# Fitting a minibinder to a charged helical face of GreA/GreB

How does a small protein cover a nonpolar strip bordered by charges? Burying leucines and valines is favorable, but nearby charged groups that lose water need new partners. That is the problem on this helical face of a transcription elongation factor GreA/GreB C-terminal domain-containing protein from Flavobacteriia.

Target sequence: MSIKNQIINHYQVLLQDKIDVYQDLIASLTEDAQNDAKSSAGDKHETTLSKLHIEQEKIALKLNEALTQKQVVTKIDLDQQTDRVVLGSLVKTNNLIVLIATALPKITIDNQSFFSISPQSPLGEQLLGQEIGHTFQMNQVHYEILEIL

Starting minibinder, 66 residues: QSIPQDLAEMADLMMEILERLGGDQVAALEANVDEEEDSEEARRVRRVLRAVFKAYRRRMRRRRAQ

Predicted structure:
């Protein structure tokens, strides 16, 4: 299994775990709202429902974000080879190795660190469309593109 | 490193913690959570842990089935 495939699989597992957890939390809050309606009336009941709706809305936003991120990762073509950095590229530089996809936590595989960033991020904008050998500086750190996978 | 107030942030933190633990440590953690007091905060933590452990166990079953 290629390193790119391992990175993408790790992120798909991470995102699926988030999706499962957020869906379970929303279901649990819906159950609490139903139980609270049976046991409470008046002002206390209305305040409790408002707090539950606020929490559900926050979780739904995170769920939608995770679902969107999973779609981005799922569409990455593992066998794509390009001359230039595009969405889905795994870019190796002298400083770090980064997947151009969506902002996700750093991962470590066999003592190597990998990052995932959006093409709209500052580093993504510097990398997108560039070829092997391209150099740039960001925050006083020098970068050179060594490999595009 | 404060305890998160919203459920989604608490879930994110707990999922991150479980990723750092081995299977024996996860089992020990799950066993020790069962004796929580019945307060609003304890119920919120228990809700999050229940969801997080369920996702963790589902992932482990998929690994073993391969």
């Amino acid at each position: 299994m290629s390193i790119k495939n391992q990175i993408i699989n790790h992120y798909q597992v991470l995102l699926q775990d988030k999706i499962d957890v957020y869906q379970d939390l929303i279901a649990s809050l819906t159950e609490d709202a139903q139980n609270d309606a049976k046991s409470s009336a008046g002002d206390k009941h209305e305040t409790t429902l408002s707090k539950l709706h606020i929490e559900q809305e926050k979780i739904a936003l995170k769920l939608n974000e995770a679902l969107t991120q999973k779609q981005v990762v799922t569409k990455i073509d593992l066998d794509q080879q390009t001359d230039r950095v595009v969405l889905g590229s795994l870019v190796k530089t002298n400083n770090l190795i980064v997947l151009i996809a969506t902002a996700l936590p750093k991962i470590t595989i066999d003592n190597q660190s990998f990052f995932s960033i959006s093409p709209q991020s500052p580093l993504g904008e510097q990398l997108l469309g560039q070829e092997i050998g391209h150099t740039f500086q960001m925050n006083q750190v020098h970068y050179e593109i060594l490999e595009i996978l | 490193q404060s305890i998160p107030q919203d459920l989604a942030e608490m879930a994110d933190l707990m999922m991150e913690i479980l990723e750092r633990l081995g299977g024996d440590q996860v089992a020990a953690l799950e066993a020790n959570v069962d004796e929580e007091e019945d307060s609003e905060e304890a119920r919120r933590v228990r809700r999050v842990l229940r969801a997080v452990f369920k996702a963790y166990r589902r992932r482990m079953r998929r690994r073993r089935a391969q």

All structures and binding effects here are computed, and only experiments could confirm them. Each variant is built on and compared with the baseline, the best design so far.

## 1. K54->E/R59->Y

On binder helix 3, K54 forms a salt bridge with target D24, while R59 pairs with target D17 and rests against V13. The variant comes out far behind in the prediction.

Y59 still touches both neighbors, but E54 only grazes D24. Losing two salt bridges along an acidic helix probably explains the drop.

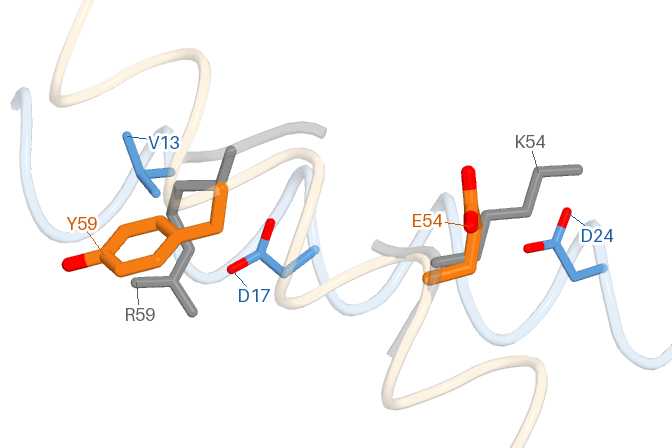
R59->Y/K54->E near target V13, D17 and D24, with old side chains gray, new ones orange and target residues blue. In every panel, a dashed line is a polar contact in that particular model; a bond that most other predictions lack is treated as absent in the text.

## 2. V48->Y/R59->K

Binder V48, also on helix 3, brushes target L25, and R59 bridges to target D17. This pair ranks far lower.

The binder cannot be placed reliably. Tyrosine may not suit the original orientation, or lysine may replace arginine poorly, but no contacts settle the question.

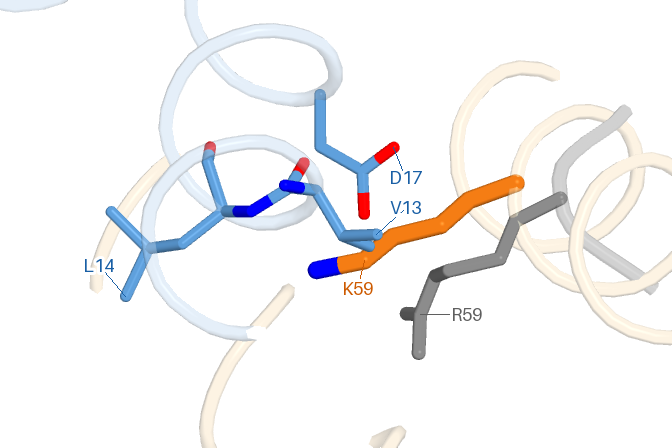
R59->K laid onto the earlier pose, near target V13, L14 and D17.

## 3. R44->I/V52->M/K54->R/R58->Q

Binder R44, K54 and R58 pair with target E55, D24 and D20, respectively, and binder V52 sits against target V21. Together, the substitutions are predicted to impair binding.

R54 keeps its salt bridge, but I44 loses contact, Q58 meets D20 without a charge, and M52 hardly reaches V21. Reduced charge pairing and looser packing may both contribute.

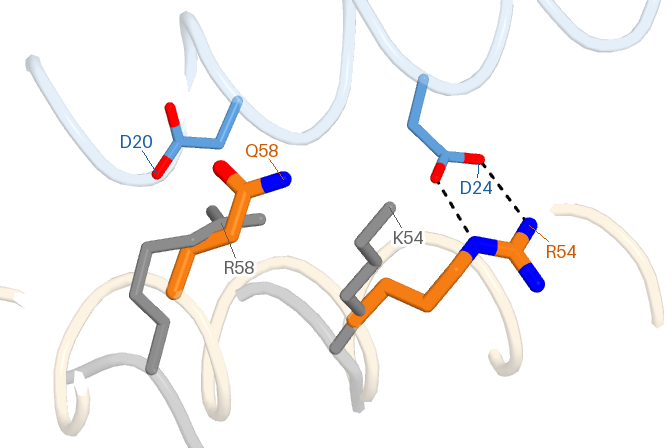
K54->R/R58->Q beside target D20 and D24.

## 4. D12->Q/M15->Y/R47->H/K54->Y

On helix 1, D12 bonds to target Y22 and K62, and M15 lies against target D17, K18 and V21. On helix 3, R47 spans target L25, S28, L29 and D32, while K54 pairs with target D24. The variant ranks far lower.

No dependable binding arrangement emerges. Removing three charged partners while adding bulky rings is a plausible cause.

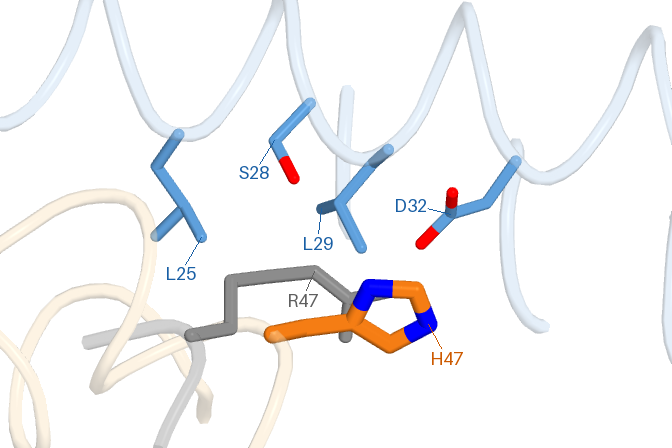
R47->H with target L25, S28, L29 and D32.

## 5. E9->D/R58->K

Binder E9, on helix 1, skims target K62, while R58 bridges to target D20. The variant comes out ahead in the prediction, and both substitutions enter the baseline.

D9 now forms a salt bridge with K62, perhaps because the shorter chain positions its carboxylate better. Binder K58 largely releases D20, while binder A51 and R62 gain packing on target D24 and Q16. Neither substitution can be credited alone.

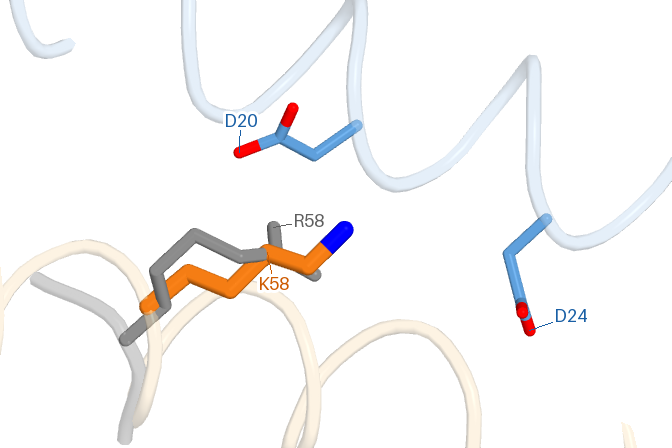
R58->K near target D20 and D24.

## 6. L7->W/R44->H/V52->A/K54->E

Binder L7, on helix 1, nestles among target L29, E55 and I59. Binder R44, V52 and K54 meet target E55, V21 and D24. The changes are predicted to impair binding greatly.

The complex is too uncertain to inspect. Tryptophan may crowd its site, alanine offers less surface, and histidine and glutamate are poor partners for acids.

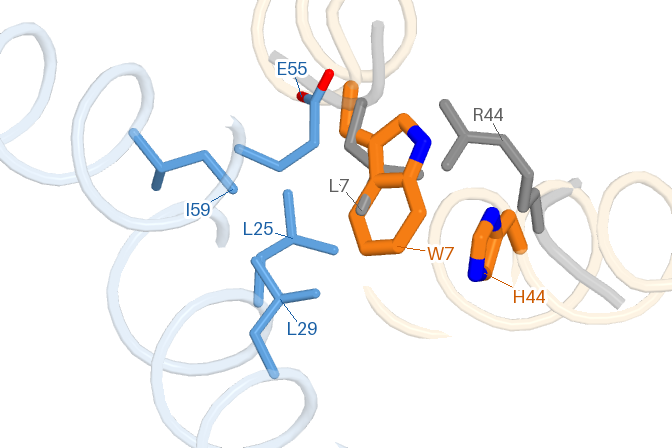
L7->W/R44->H among target L25, L29, E55 and I59.

## 7. A11->P/M15->E/E19->I/V48->Y

On helix 1, A11 grazes target V21 and L25, M15 covers target D17, K18 and V21, and E19 lies near the like-charged D17. Binder V48 brushes L25. The variant falls far behind in the prediction.

The binder shifts. P11 meets target Y22, I59 and K62, E15 pairs with target K18, I19 reaches target L14 and P105, and Y48 hydrogen-bonds to target E55. Binder L7 and A8 lose packing, however, and proline may distort the helix. New contacts need not mean a better fit.

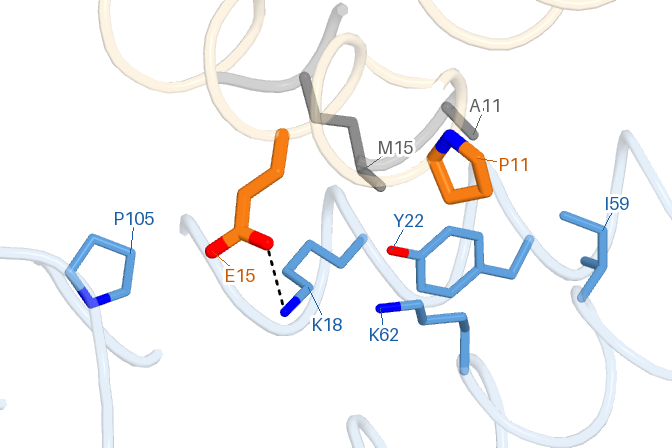
M15->E/A11->P near target K18, Y22, I59 and K62, with the old binder laid onto the new pose.

## 8. A11->L/R62->K

Binder A11 lightly touches target V21 and L25. On helix 3, R62 rests on target Q16 and pairs with D20. This variant ranks far lower.

Its placement is unresolved. Position 11 may lack room for leucine, or lysine may fail to reproduce arginine's reach.

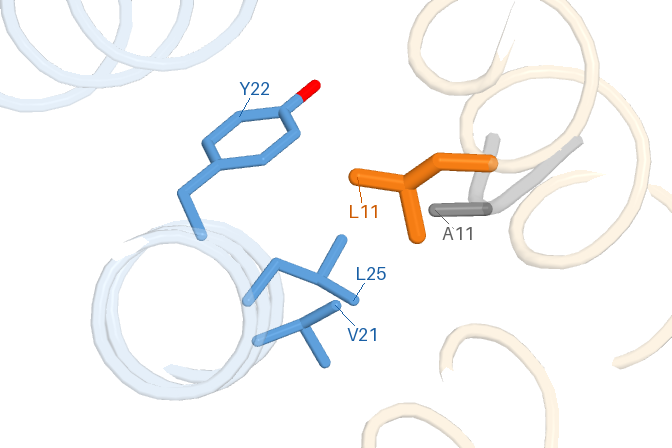
A11->L facing target V21, Y22 and L25.

## 9. L18->V/R20->P/G22->T/V33->L

Binder L18 lies in helix 1 and the other three in loops, none in steady contact with the target. The combination is predicted to improve binding and becomes the baseline.

The replacements also make no lasting contact, so the interface does not explain the gain. They might favor a binder shape that fits the site.

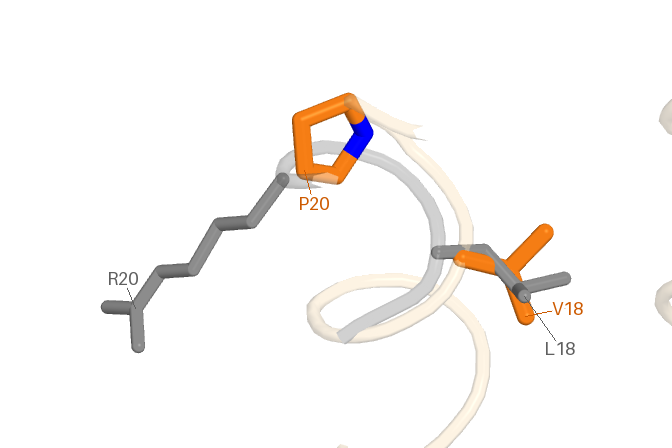
L18->V/R20->P, with no target residue close enough to draw.

## 10. D12->E/R59->Q

Binder D12 bonds to target Y22 and K62, and R59 engages target V13 and D17. The prediction puts this variant behind.

E12 preserves both bonds. Q59 hydrogen-bonds to the V13 backbone and touches D17 without a salt bridge. The missing charge is the likelier cause, although the longer acid could also carry a cost.

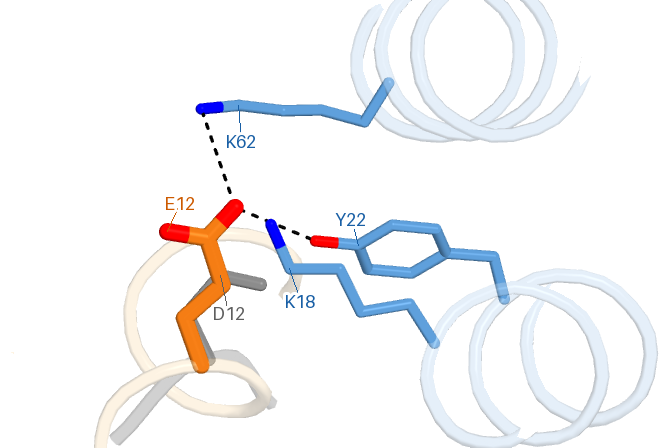
D12->E beside target K18, Y22 and K62.

## 11. L7->V/A8->P/E19->L/R47->E

On helix 1, L7 contacts target L29 and E55, A8 contacts target I59 and K62, and E19 skims target H10. Binder R47 covers target L25 and L29 while bonding to S28 and D32. The variant ranks far lower.

V7 loses L29, while P8 adds target K58 and L19 reaches target D17. E47 gives up arginine's contacts and puts a negative charge near D32. Repulsion probably contributes, possibly alongside helix strain from proline.

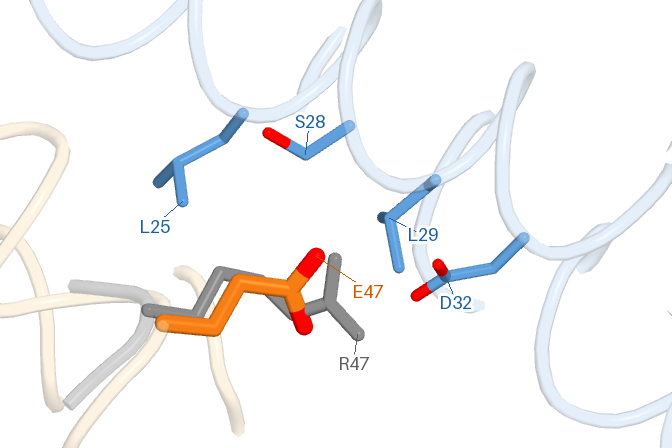
R47->E near target L25, S28, L29 and D32.

## 12. L7->I/A8->I/E19->S/A51->V

Binder L7, A8 and E19 start with the same partners as in the previous variant, and A51 on helix 3 lies against target D24 and L25. The result is about level in the prediction, so the baseline stays.

I7 touches target L25, E55 and I59, I8 adds target K58, V51 adds target V21, and S19 is free. Binder D9 and D12 both lose their salt bridges to target K62, which may offset the extra packing.

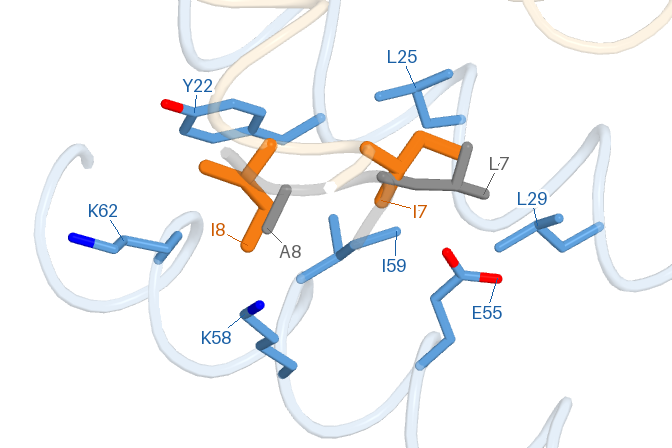
A8->I/L7->I among target L25, L29, E55, K58, I59 and K62.

## 13. D6->N/S39->T

In the binder's loops, D6 forms a salt bridge with target K58, and S39 has no steady partner. Predicted binding is essentially unchanged, and neither substitution is kept.

N6 still leans on that lysine, and T39 stays clear. The bridge may be worth little, as is common for charges exposed to water.

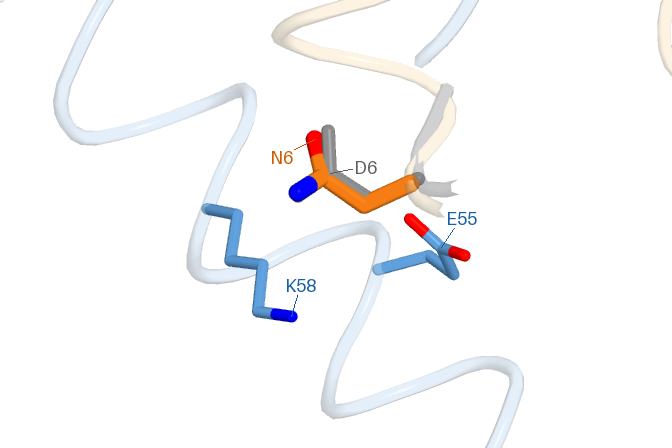
D6->N beside target E55 and K58.

## 14. D6->S/D9->M/E19->R/A55->P

Binder D6 and D9 pair with target K58 and K62, and E19 grazes target H10. On helix 3, A55 sits lightly over target D17, D20 and V21. The variant comes out far behind in the prediction.

R19 reaches target L14 and P55 presses on D17, but both lysine pairings vanish, and binder R62 releases target Q16 and D20. Proline, which lacks a backbone NH, may disrupt helix 3.

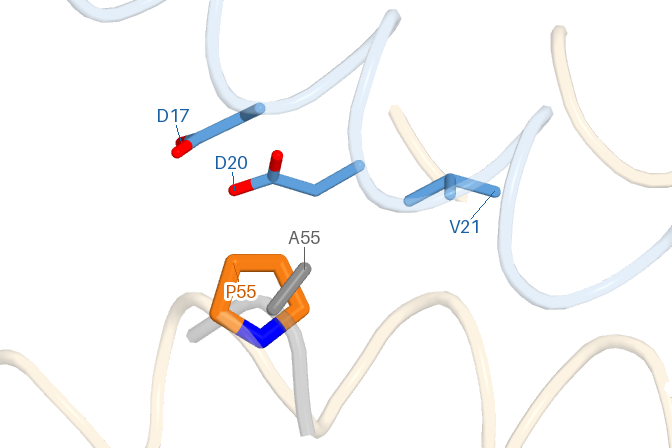
A55->P over target D17, D20 and V21.

## 15. D6->N/E16->P

Binder D6 bridges to target K58, while E16 on helix 1 makes no lasting contact. The variant ranks about the same, leaving the baseline in place.

N6 retains its packing and P16 stays off the interface. Binder L7 gains target I59, and binder K58 gains target D20. Proline's cost apparently depends on its position.

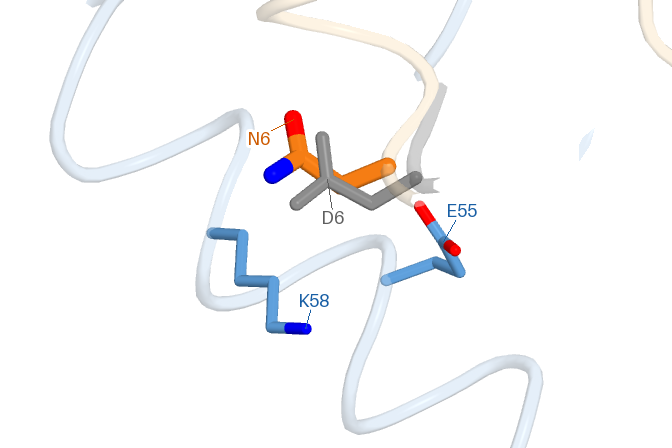
D6->N with target E55 and K58.

## 16. D6->S/A8->R/A51->L/R62->Y

Binder D6 pairs with target K58, A8 abuts target I59 and K62, A51 meets target D24 and L25, and R62 engages target Q16 and D20. These substitutions are predicted to impair binding severely.

The binder finds no convincing position. R8 may repel the target's lysines, L51 may be too large, and Y62 cannot supply a positive charge.

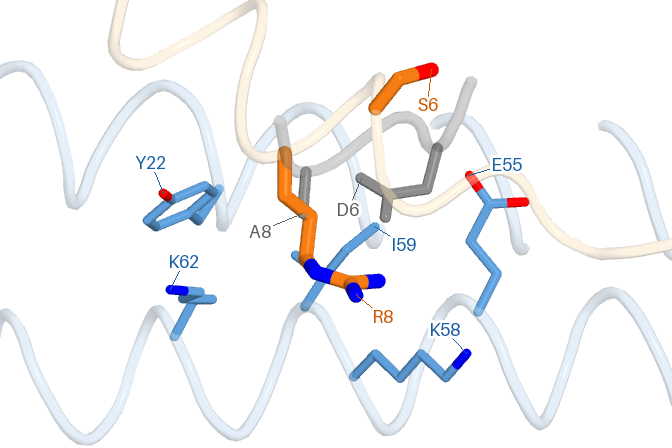
A8->R/D6->S near target Y22, E55, K58, I59 and K62.

## What this target wants

The best design is variant 9, carrying E9->D/L18->V/R20->P/G22->T/V33->L/R58->K. It ranks far higher than the start, with a confidently modelled interface.

Final sequence: QSIPQDLADMADLMMEIVEPLTGDQVAALEANLDEEEDSEEARRVRRVLRAVFKAYRKRMRRRRAQ

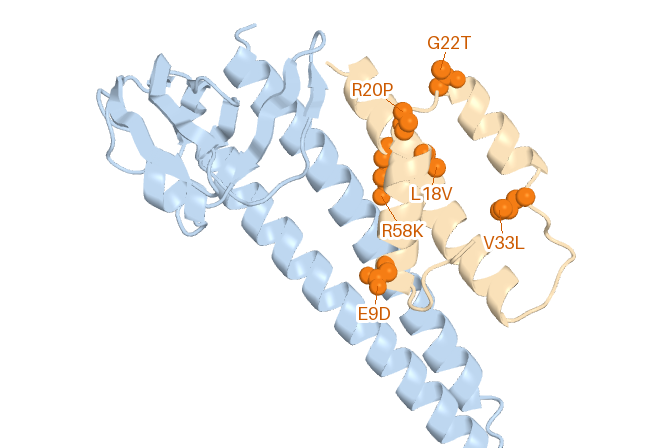
The final complex, with the target pale blue, the binder pale orange and substituted side chains as orange spheres.

The predictions favor a nonpolar center with complementary charges on either side. Binder L7, M15 and V52 supply medium-sized hydrophobic chains for target L29, Y22 and V21. Alanine suits binder positions 8, 11 and 51, although I8 and V51 are tolerated in one combination.

Along helix 3, the favored partners are positive: R44, R47, K54, R59 and R62 meet target E55, D32, D24, D17 and D20, respectively. On helix 1, aspartates at 9 and 12 suit target K62, while the charge at loop position 6 appears dispensable. Residues outside the interface can help too.

The predictions argue against reversing or removing those helix 3 charges, crowding the center with large side chains, and placing proline at binder positions 8, 11 or 55. Because every variant combines substitutions, each preference remains an inference.